# Mutating an antibody against a DUF4183 protein

The target is a DUF4183 domain-containing protein from Paenibacillaceae.

Target sequence: MLPEVNRYFYLSPTDIQLNSPVTIPATQFTNDQGQPVTEFVTLGPSSYSSLFLNGILQKSSLSRISANALTLNAMGGTIYAGTSIILEIIHFSVIMDP

Starting antibody Fv, numbered sequentially along each chain: VH: QVQLQESGPGLVKPSETLSLTCTVSGFSVSSYSLHWVRQAPGKGLEWLGVISIKGRTGYNTPFTSRLTISVDTSKNQFSLKLSSVTAADTAVYYCARFFQLALDHWGQGTLVTVSS VL: EIVLTQSPDFQSVTPKEKVTITCRASQSVYGFLHWYQQKPDQSPKLLIKHATELASGIPSRFSGSGSGTDFTLTINSLEAEDAATYYCQQNLDDEWTFGQGTKLEIK

Folding the sequences together gives this model.
């Protein structure tokens, strides 16, 4: 049983005001190899995600994730320009031994 | 040149399994997320599901119990199986490639008729 | 499920006129709204991605606008070959949906 770990990186170019929901397309992220991303991995029943702002893990209620987008909910406050946003998606699979 | 081509039986009996294959050229099935979309005669487009680059699938809710999408990298193909079909499954079936937010290339489509 | 409602369902138009088709989403899809053209007996073809981006090889008479819930496809100076059905499609979430389609015919 091996976890599949995918990390996606975005550096906020501007202040993000969370007085309304904000989306960041997956295509604005890069992967661990610094390559452009076209989509986040599809979430499944045996997976979970973690969102980090400047390395600080956020509550899952801050965000929604689809293959195409990270959506930040309207929870108030500001994410300042230059903030590192990291999305980590971990998938677990169950391998049945022969 | 990017091409997708659907193939399979044009006639399927009720309660049986509809099985289609999409053969692609000009790209590897392992490098793109690949989708199935259908269109009943005279009707609009209906998204069925996807198989991602990592091999995970996502299905439209009405089809989660009947639909299987799979990939065969050695043949550069991906496939659709839809079980327990009824006349409501009569449609043109399209395969399509996802790139940069949208379905940028589509197959020609193949009509599948469900009839006794 | 995010429902996309197009308007009008059908429009008969004269060549060289400007045509506007709308798509309204039941909830915000932000910019994750795309437009496809389907000519009679053909497969769909990508026209506009991400609300405003013209797809490769698409004539500049086509343009898209809008964000959130209200989107517009515009054809400036309609050509005879633009007779087709046009669909909007959203993929903000993982359950993709299409609008019901807008059929354009040439007078």
């Amino acid at each position: 049983m091996l976890p599949e770990v995918n990390r996606y990186f975005y550096l906020s170019p501007t202040d993000i005001q969370l007085n309304s929901p904000v989306t960041i397309p997956a295509t604005q992220f890069t992967n661990d190899q610094g390559q452009p991303v076209t989509e986040f991995v599809t979430l499944g029943p045996s997976s979970y995600s973690s969102l980090f702002l400047n390395g600080i893990l956020q509550k899952s209620s801050l965000s929604r994730i689809s293959a195409n987008a990270l959506t930040l909910n309207a929870m108030g406050g500001t994410i300042y320009a230059g903030t590192s946003i990291i999305l980590e998606i971990i998938h677990f699979s169950v391998i049945m031994d022969p | 040149q990017v091409q997708l081509q659907e193939s399979g039986p044009g006639l399927v009996k009720p309660s049986e399994t509809l099985s289609l294959t999409c053969t692609v050229s000009g790209f590897s099935v392992s490098s793109y997320s690949l989708h199935w979309v259908r269109q009943a005669p005279g009707k609009g487009l209906e998204w069925l599901g996807v198989i991602s680059i990592k091999g995970r699938t996502g299905y439209n809710t009405p089809f989660t119990s009947r639909l299987t999408i799979s990939v065969d990298t050695s043949k550069n193909q991906f496939s659709l199986k839809l079980s327990s079909v009824t006349a409501a499954d009569t449609a043109v079936y399209y395969c399509a490639r996802f790139f940069q937010l949208a379905l940028d290339h589509w197959g020609q489509g193949t009509l599948v008729t469900v009839s006794s | 499920e995010i429902v996309l409602t197009q308007s009008p369902d059908f429009q008969s138009v004269t060549p060289k006129e400007k045509v506007t088709i709308t798509c309204r989403a039941s909830q915000s899809v932000y910019g994750f709204l795309h437009w496809y053209q389907q000519k009679p007996d053909q497969s769909p073809k990508l026209l506009i991605k991400h609300a405003t981006e013209l797809a490769s090889g698409i004539p500049s008479r086509f343009s898209g606008s809008g964000s959130g819930t209200d989107f517009t496809l515009t054809i400036n100076s309609l050509e005879a070959e633009d007779a087709a059905t046009y669909y909007c499609q959203q993929n903000l979430d993982d359950e993709w949906t299409f609008g019901q389609g807008t059929k354009l015919e040439i007078k």

Every structure and outcome described here is a model's prediction, and none comes from an experiment.

## VH I to N at position 53 and R to H at position 56

Q: How would you describe the impact of these mutations on binding?

A: Negligible, the prediction suggests, so the starting design stays. VH R56 forms a salt bridge with target E4 and rests against H91. Histidine hydrogen bonds to target E4 and touches V41 and H91, which may compensate for the lost bridge. VH I53 only grazes target E39, so little is lost when asparagine makes no lasting contact.

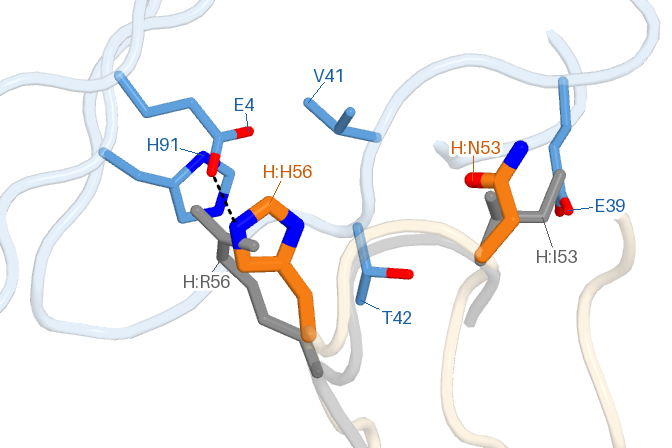
VH I to N at position 53 and R to H at position 56 near target E4, E39 and H91, with old side chains gray, new ones orange and target residues blue. The close-ups each come from a single predicted structure, whose polar contacts are dashed; the text goes by what most predictions agree on, which may be fewer bonds.

## VL N to K at position 91 and D to H at position 94

Q: How does this pair affect the thermodynamic favorability of binding?

A: It is predicted to fall sharply. In the starting design, the backbone of VL N91 hydrogen bonds to target N68, while VL D94 touches target S66 and bonds to the backbone of A67. The mutant cannot be placed reliably on the target, so its contacts are unknown.

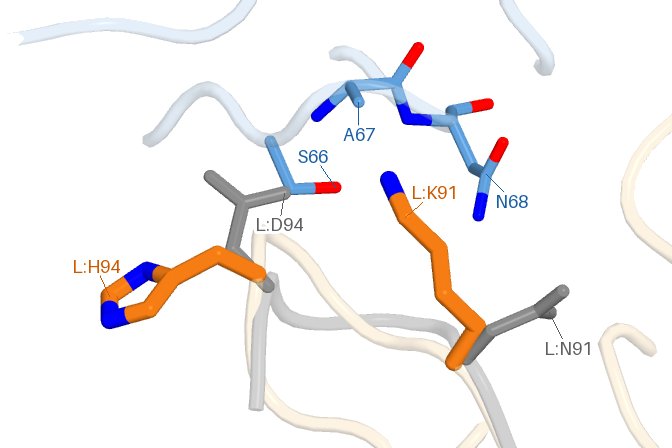
VL N to K at position 91 and D to H at position 94, overlaid on the earlier pose beside target S66, A67 and N68.

## VH K to T at position 54 and VL N to R at position 91

Q: What is the expected binding outcome here?

A: Probably much weaker binding. Beforehand, VH K54 lies against target V41 and VL N91 bonds to target N68. Afterward, there is no dependable pose. VL position 91 may have little room for a long, positive side chain, though neither lysine nor arginine is tested alone.

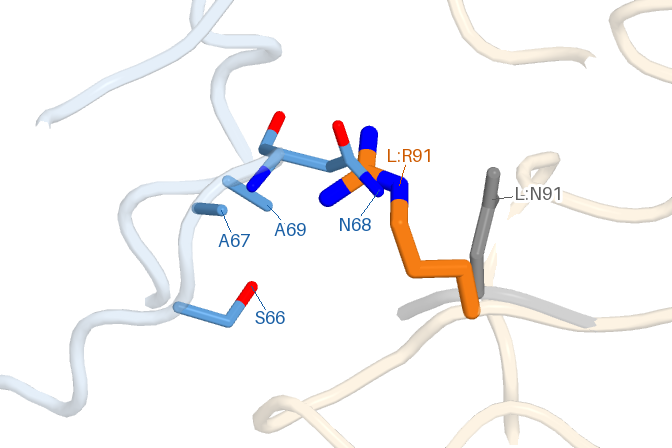
VL N to R at position 91, overlaid on the earlier pose near target S66 through A69.

## VL F to L at position 32

Q: What impact does this mutation have on binding?

A: Negative, according to the prediction. The ring of VL F32 sits against target P25, N68 and A69. Leucine is also hydrophobic, but it is smaller and lacks a flat face, so it may cover this patch poorly. The mutant's placement is too uncertain to confirm that.

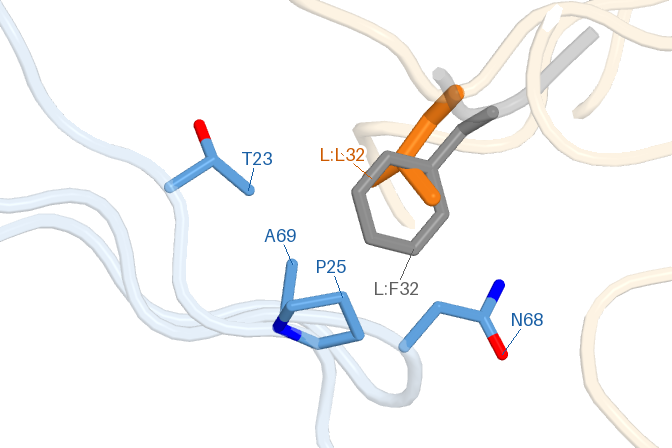
VL F to L at position 32, with target T23, P25, N68 and A69.

## VH Q to H at position 100 and VL Y to F at position 30

Q: What happens to the favorability of binding with this pair?

A: Its predicted favorability rises greatly, and both mutations carry forward in the best design so far. VL Y30 contacts target P21, T23 and T71, and phenylalanine keeps these while adding V22. Dropping the hydroxyl may let the ring settle closer to this fairly nonpolar patch. Neither residue at VH position 100 holds a steady contact, which points toward VL F30 without proving it responsible.

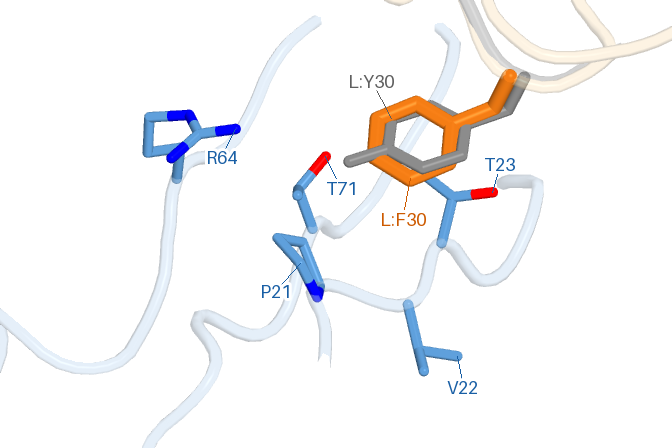
VL Y to F at position 30, with target P21, V22, T23 and T71.

## VH S to N at position 52 and VL F to I at position 30

Q: What binding outcome should we expect from this mutant?

A: Binding is expected to weaken. VH S52 only brushes target E39 and L43, whereas asparagine bonds to the target's T42 backbone and leans on L43. But VL I30 retains only target T23 from the ring's patch. Elsewhere, VH K54 gains contact with target E4 and VL D94 loses a hydrogen bond to target T42. The losses seem to outweigh the gains.

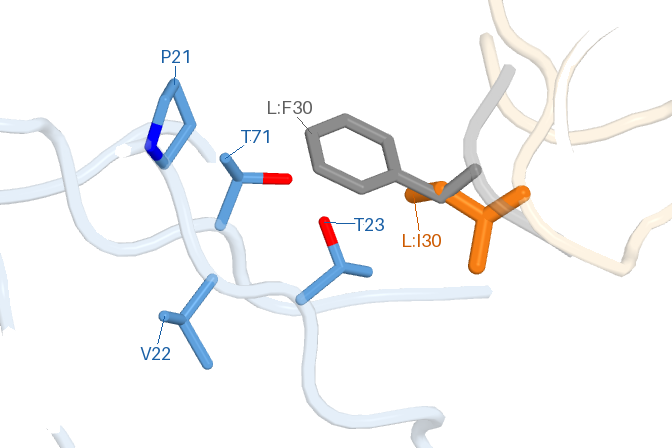
VL F to I at position 30, with target P21, V22, T23 and T71.

## VL F to L at position 30 and N to D at position 91

Q: How would you describe this pair's impact on binding?

A: Strongly negative, in the prediction. Leucine removes the ring covering target P21, V22, T23 and T71, and aspartate adds a charge where the VL backbone meets target N68. Either could hurt, and there is no trustworthy pose to explain the result.

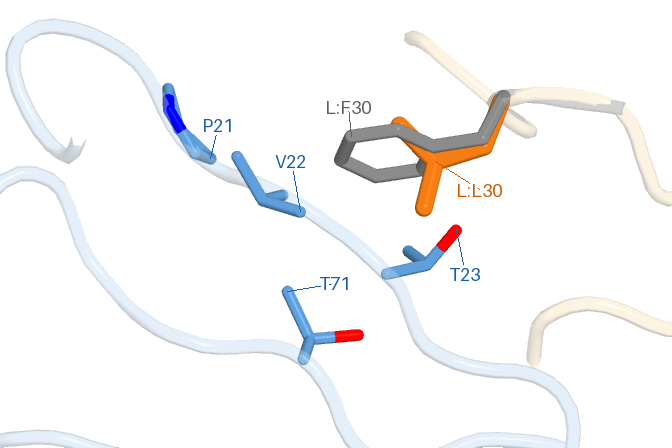
VL F to L at position 30, overlaid on the earlier pose beside target P21, V22, T23 and T71.

## VH F to N at position 98 and VL W to K at position 96

Q: How is the favorability of binding affected?

A: It is computed to go down. VH F98 skims target T38, E39 and N68, and asparagine skims only E39. VL position 96 hardly reaches target N68 with either residue. The cost may be indirect: VH R56 and VL D94 both lose target L43, and VL D94 loses its bond to target T42, although VH L101 gains target N68.

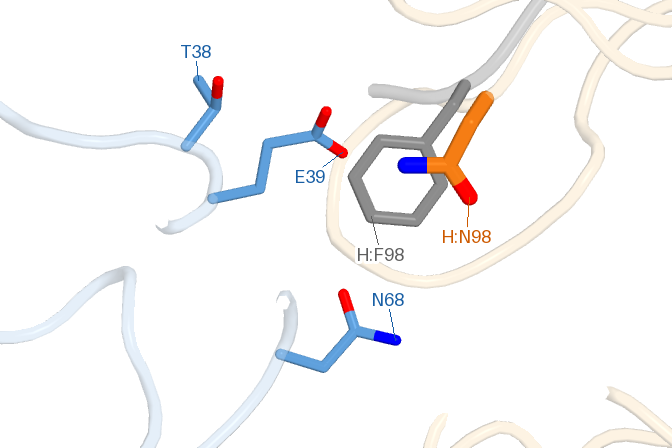
VH F to N at position 98, with target T38, E39 and N68.

## VH S to D at position 52 and VL F to P at position 30

Q: What is the expected outcome for binding?

A: Diminished binding is predicted. VH D52 hydrogen bonds to target T42, which serine does not, and VH F98 gains firmer contact with target E39. However, VL P30 reaches only target T23, VL D94 loses target T42 and L43, and VH R56 also loses L43. Again, new hydrogen bonds do not appear to make up for a missing ring.

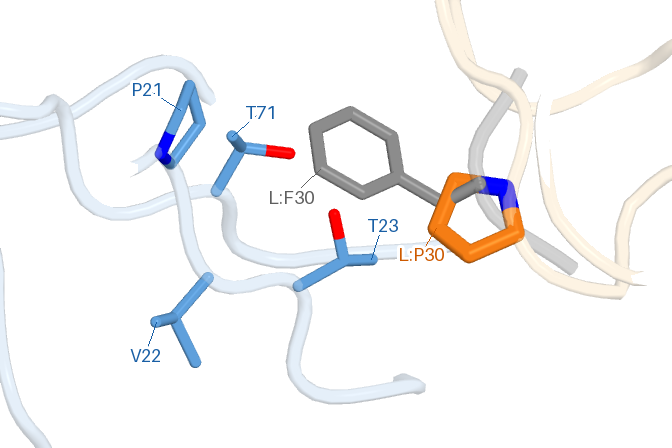
VL F to P at position 30, with target P21, V22, T23 and T71.

## VL F to Y at position 30 and D to S at position 93

Q: What impact do these mutations have?

A: A large negative one on predicted binding. Restoring tyrosine gives up target V22, and VL F32 loses contact with target T23. VL position 93 only grazes target S66 either way. This fits a preference for phenylalanine at VL position 30, though removing the aspartate could also contribute.

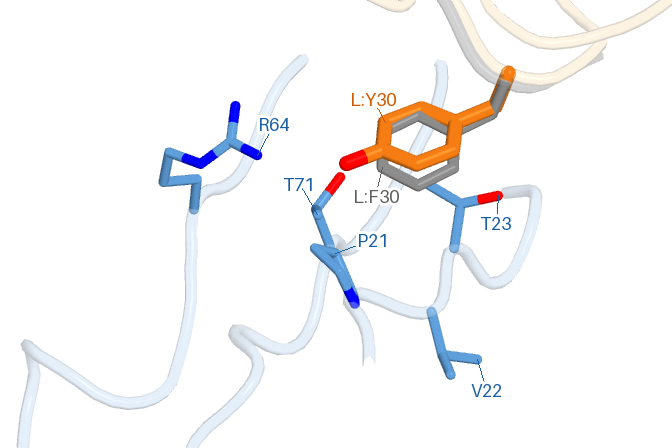
VL F to Y at position 30, with target P21, V22, T23 and T71.

## VH F to K at position 98 and H to Q at position 100

Q: How does the thermodynamic favorability of binding respond?

A: It goes up in the prediction, making this the best design so far. Where phenylalanine makes glancing contacts, VH K98 forms a salt bridge with target E39 and a hydrogen bond to N68. A flexible, positive side chain plausibly suits these polar partners better. VH L101 also gains target N68. VH position 100 returns to glutamine, still without a steady contact.

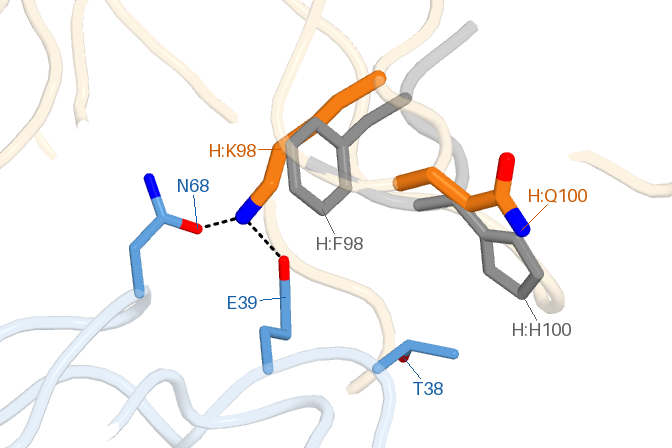
VH F to K at position 98 and H to Q at position 100, with target T38, E39 and N68.

## VH K to F at position 98 and F to Q at position 99

Q: What should we expect this pair to do to binding?

A: The expectation is weaker binding. Phenylalanine at VH position 98 trades the bonds to target E39 and N68 for faint contact. VH position 99 has no lasting target contact before or after, so losing lysine is the likelier cause.

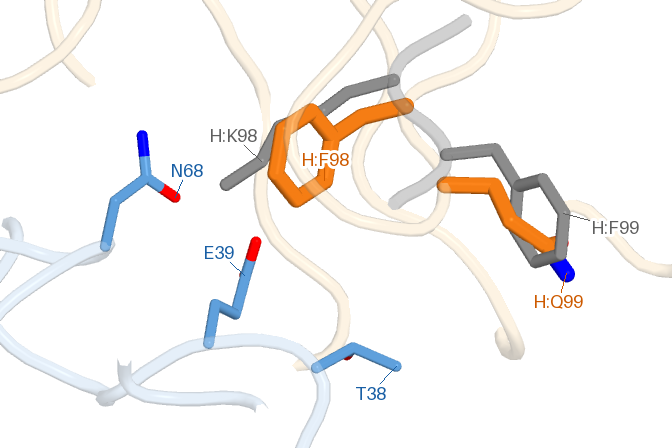
VH K to F at position 98 and F to Q at position 99, with target T38, E39 and N68.

## VH S to R at position 52

Q: How would you describe this mutation's impact on binding?

A: Positive, by prediction, and the mutant becomes the best design so far. Serine scarcely reaches target E39, while the longer arginine forms a salt bridge with it and rests on T42. Nearby, VH K54 gains a salt bridge with target E4 and a hydrogen bond to N6. The benefit belongs to this one mutation, though some may come through its neighbor.

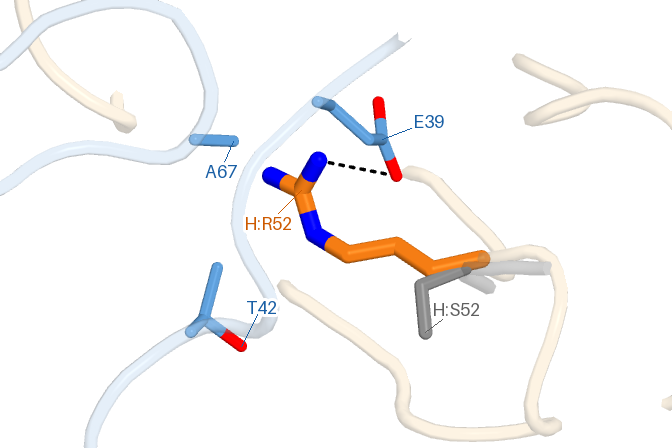
VH S to R at position 52, with target E39, T42 and A67.

## VH K to S at position 54 and VL L to A at position 92

Q: How do these mutations affect the favorability of binding?

A: It is predicted to drop steeply. VH S54 loses lysine's bonds to target E4 and N6 and merely brushes V41. VH R52 also loses its bridge to target E39. VL A92 keeps the backbone hydrogen bond to target S66, so the broken charge pairs look more important, though the smaller VL side chain may matter too.

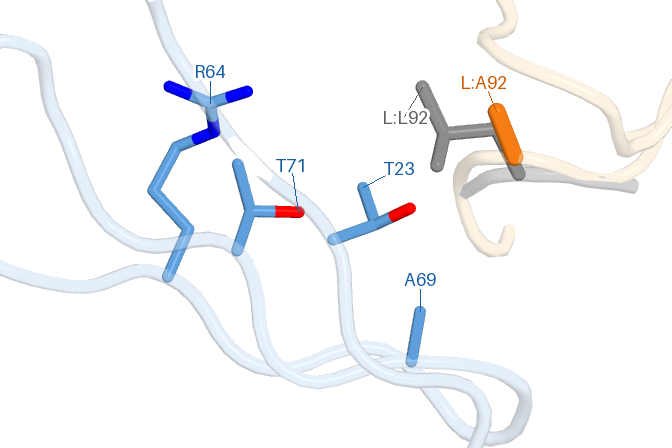
VL L to A at position 92, with target T23, R64, A69 and T71.

## VH I to E at position 53 and R to T at position 56

Q: What is the expected binding outcome of this pair?

A: Probably about unchanged, and neither mutation is kept. VH T56 gives up arginine's bonds to target E4 and H91 and only grazes T42. VH E53 turns a light touch on target T38 into a hydrogen bond. The effects may cancel, or VH R56 may be dispensable while VH K54 is there to pair with target E4.

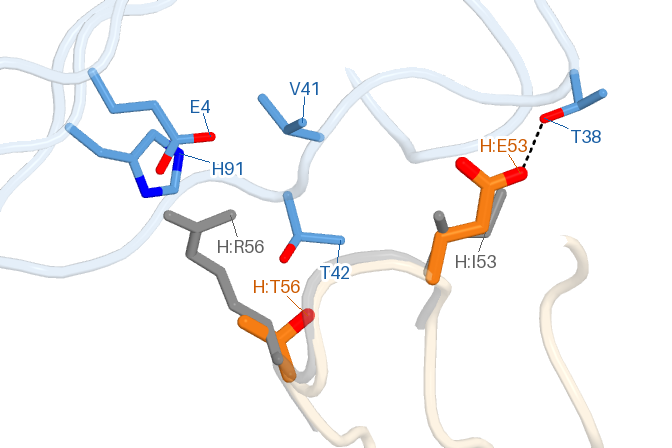
VH I to E at position 53 and R to T at position 56, with target E4, T38, T42 and H91.

## VH S to L at position 33

Q: What is the impact on binding?

A: The predicted impact is negative. VH S33 hydrogen bonds to target E39, whereas leucine can only press against it, putting nonpolar bulk beside a charge. That bulk may also shift the interface: VH K54 loses its bond to target N6, VH L101 leaves target T27, and VL N91 loses a bond to target N68.

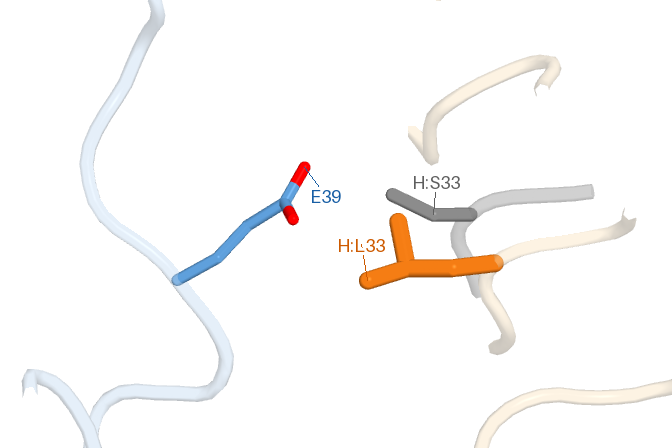
VH S to L at position 33, with target E39.

## VL F to L at position 30 and D to L at position 94

Q: What happens to the thermodynamic favorability of binding?

A: It is computed to fall a long way. The mutations remove both the ring on the patch around target V22 and the aspartate that bonds to the backbone of target A67. A leucine side chain cannot make that bond, but without a reliable pose the cause remains open.

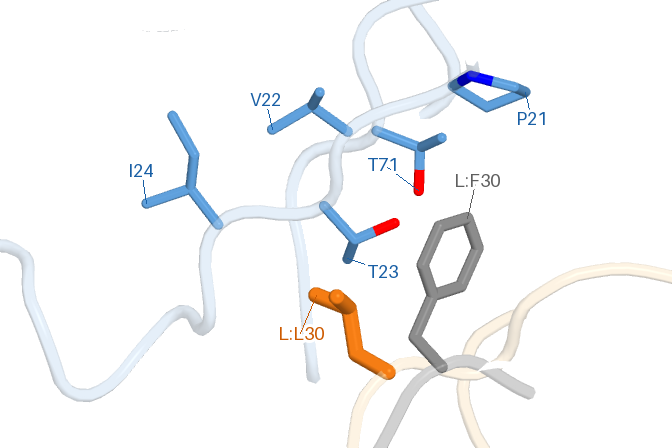
VL F to L at position 30, overlaid on the earlier pose near target P21 through I24 and T71.

## VH R to Q at position 56 and VL F to G at position 30

Q: What binding outcome is expected?

A: Probably weaker binding, the model says. VH Q56 exchanges arginine's bonds to target E4 and H91 for hydrogen bonds to T42. VL G30, with no side chain, keeps only a faint contact with target T23. VL L92 picks up target T23, but VH L101 loses target T27 and N68. The missing ring is again a plausible cause.

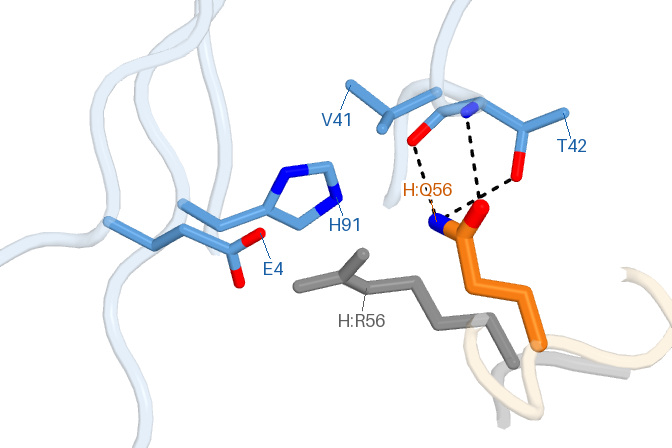
VH R to Q at position 56, with target E4, V41, T42 and H91.

## The final design

The best design overall carries VH S to R at position 52, VH F to K at position 98 and VL Y to F at position 30. It is predicted to bind far better than the starting design, and its interface is modelled with confidence.

Final sequences: VH: QVQLQESGPGLVKPSETLSLTCTVSGFSVSSYSLHWVRQAPGKGLEWLGVIRIKGRTGYNTPFTSRLTISVDTSKNQFSLKLSSVTAADTAVYYCARKFQLALDHWGQGTLVTVSS VL: EIVLTQSPDFQSVTPKEKVTITCRASQSVFGFLHWYQQKPDQSPKLLIKHATELASGIPSRFSGSGSGTDFTLTINSLEAEDAATYYCQQNLDDEWTFGQGTKLEIK

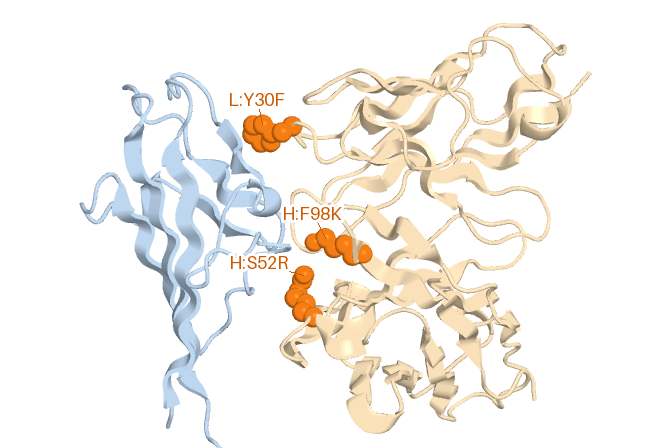
The final complex, with the target pale blue, the binder pale orange and side chains that differ from the start as orange spheres.

## What this target wants from a binder

On VH, the predictions favor long, positive side chains facing the target's glutamates. VH R52 and K98 pair with target E39, and VH K54 pairs with target E4. They also favor small, polar VH S33 over leucine beside target E39. VH positions 53 and 56 look more tolerant, at least when changed together.

On VL, they favor phenylalanine at positions 30 and 32, covering the target surface around P21, V22, T23 and P25. They also favor keeping VL N91, L92 and D94, which hydrogen bond along target S66 to N68. The evidence for all of these except VL F32 comes from paired mutations.

The predictions argue against replacing either VL ring with a smaller side chain, restoring the hydroxyl at VL position 30, putting a charge at VL position 91, or removing the lysines at VH positions 54 and 98.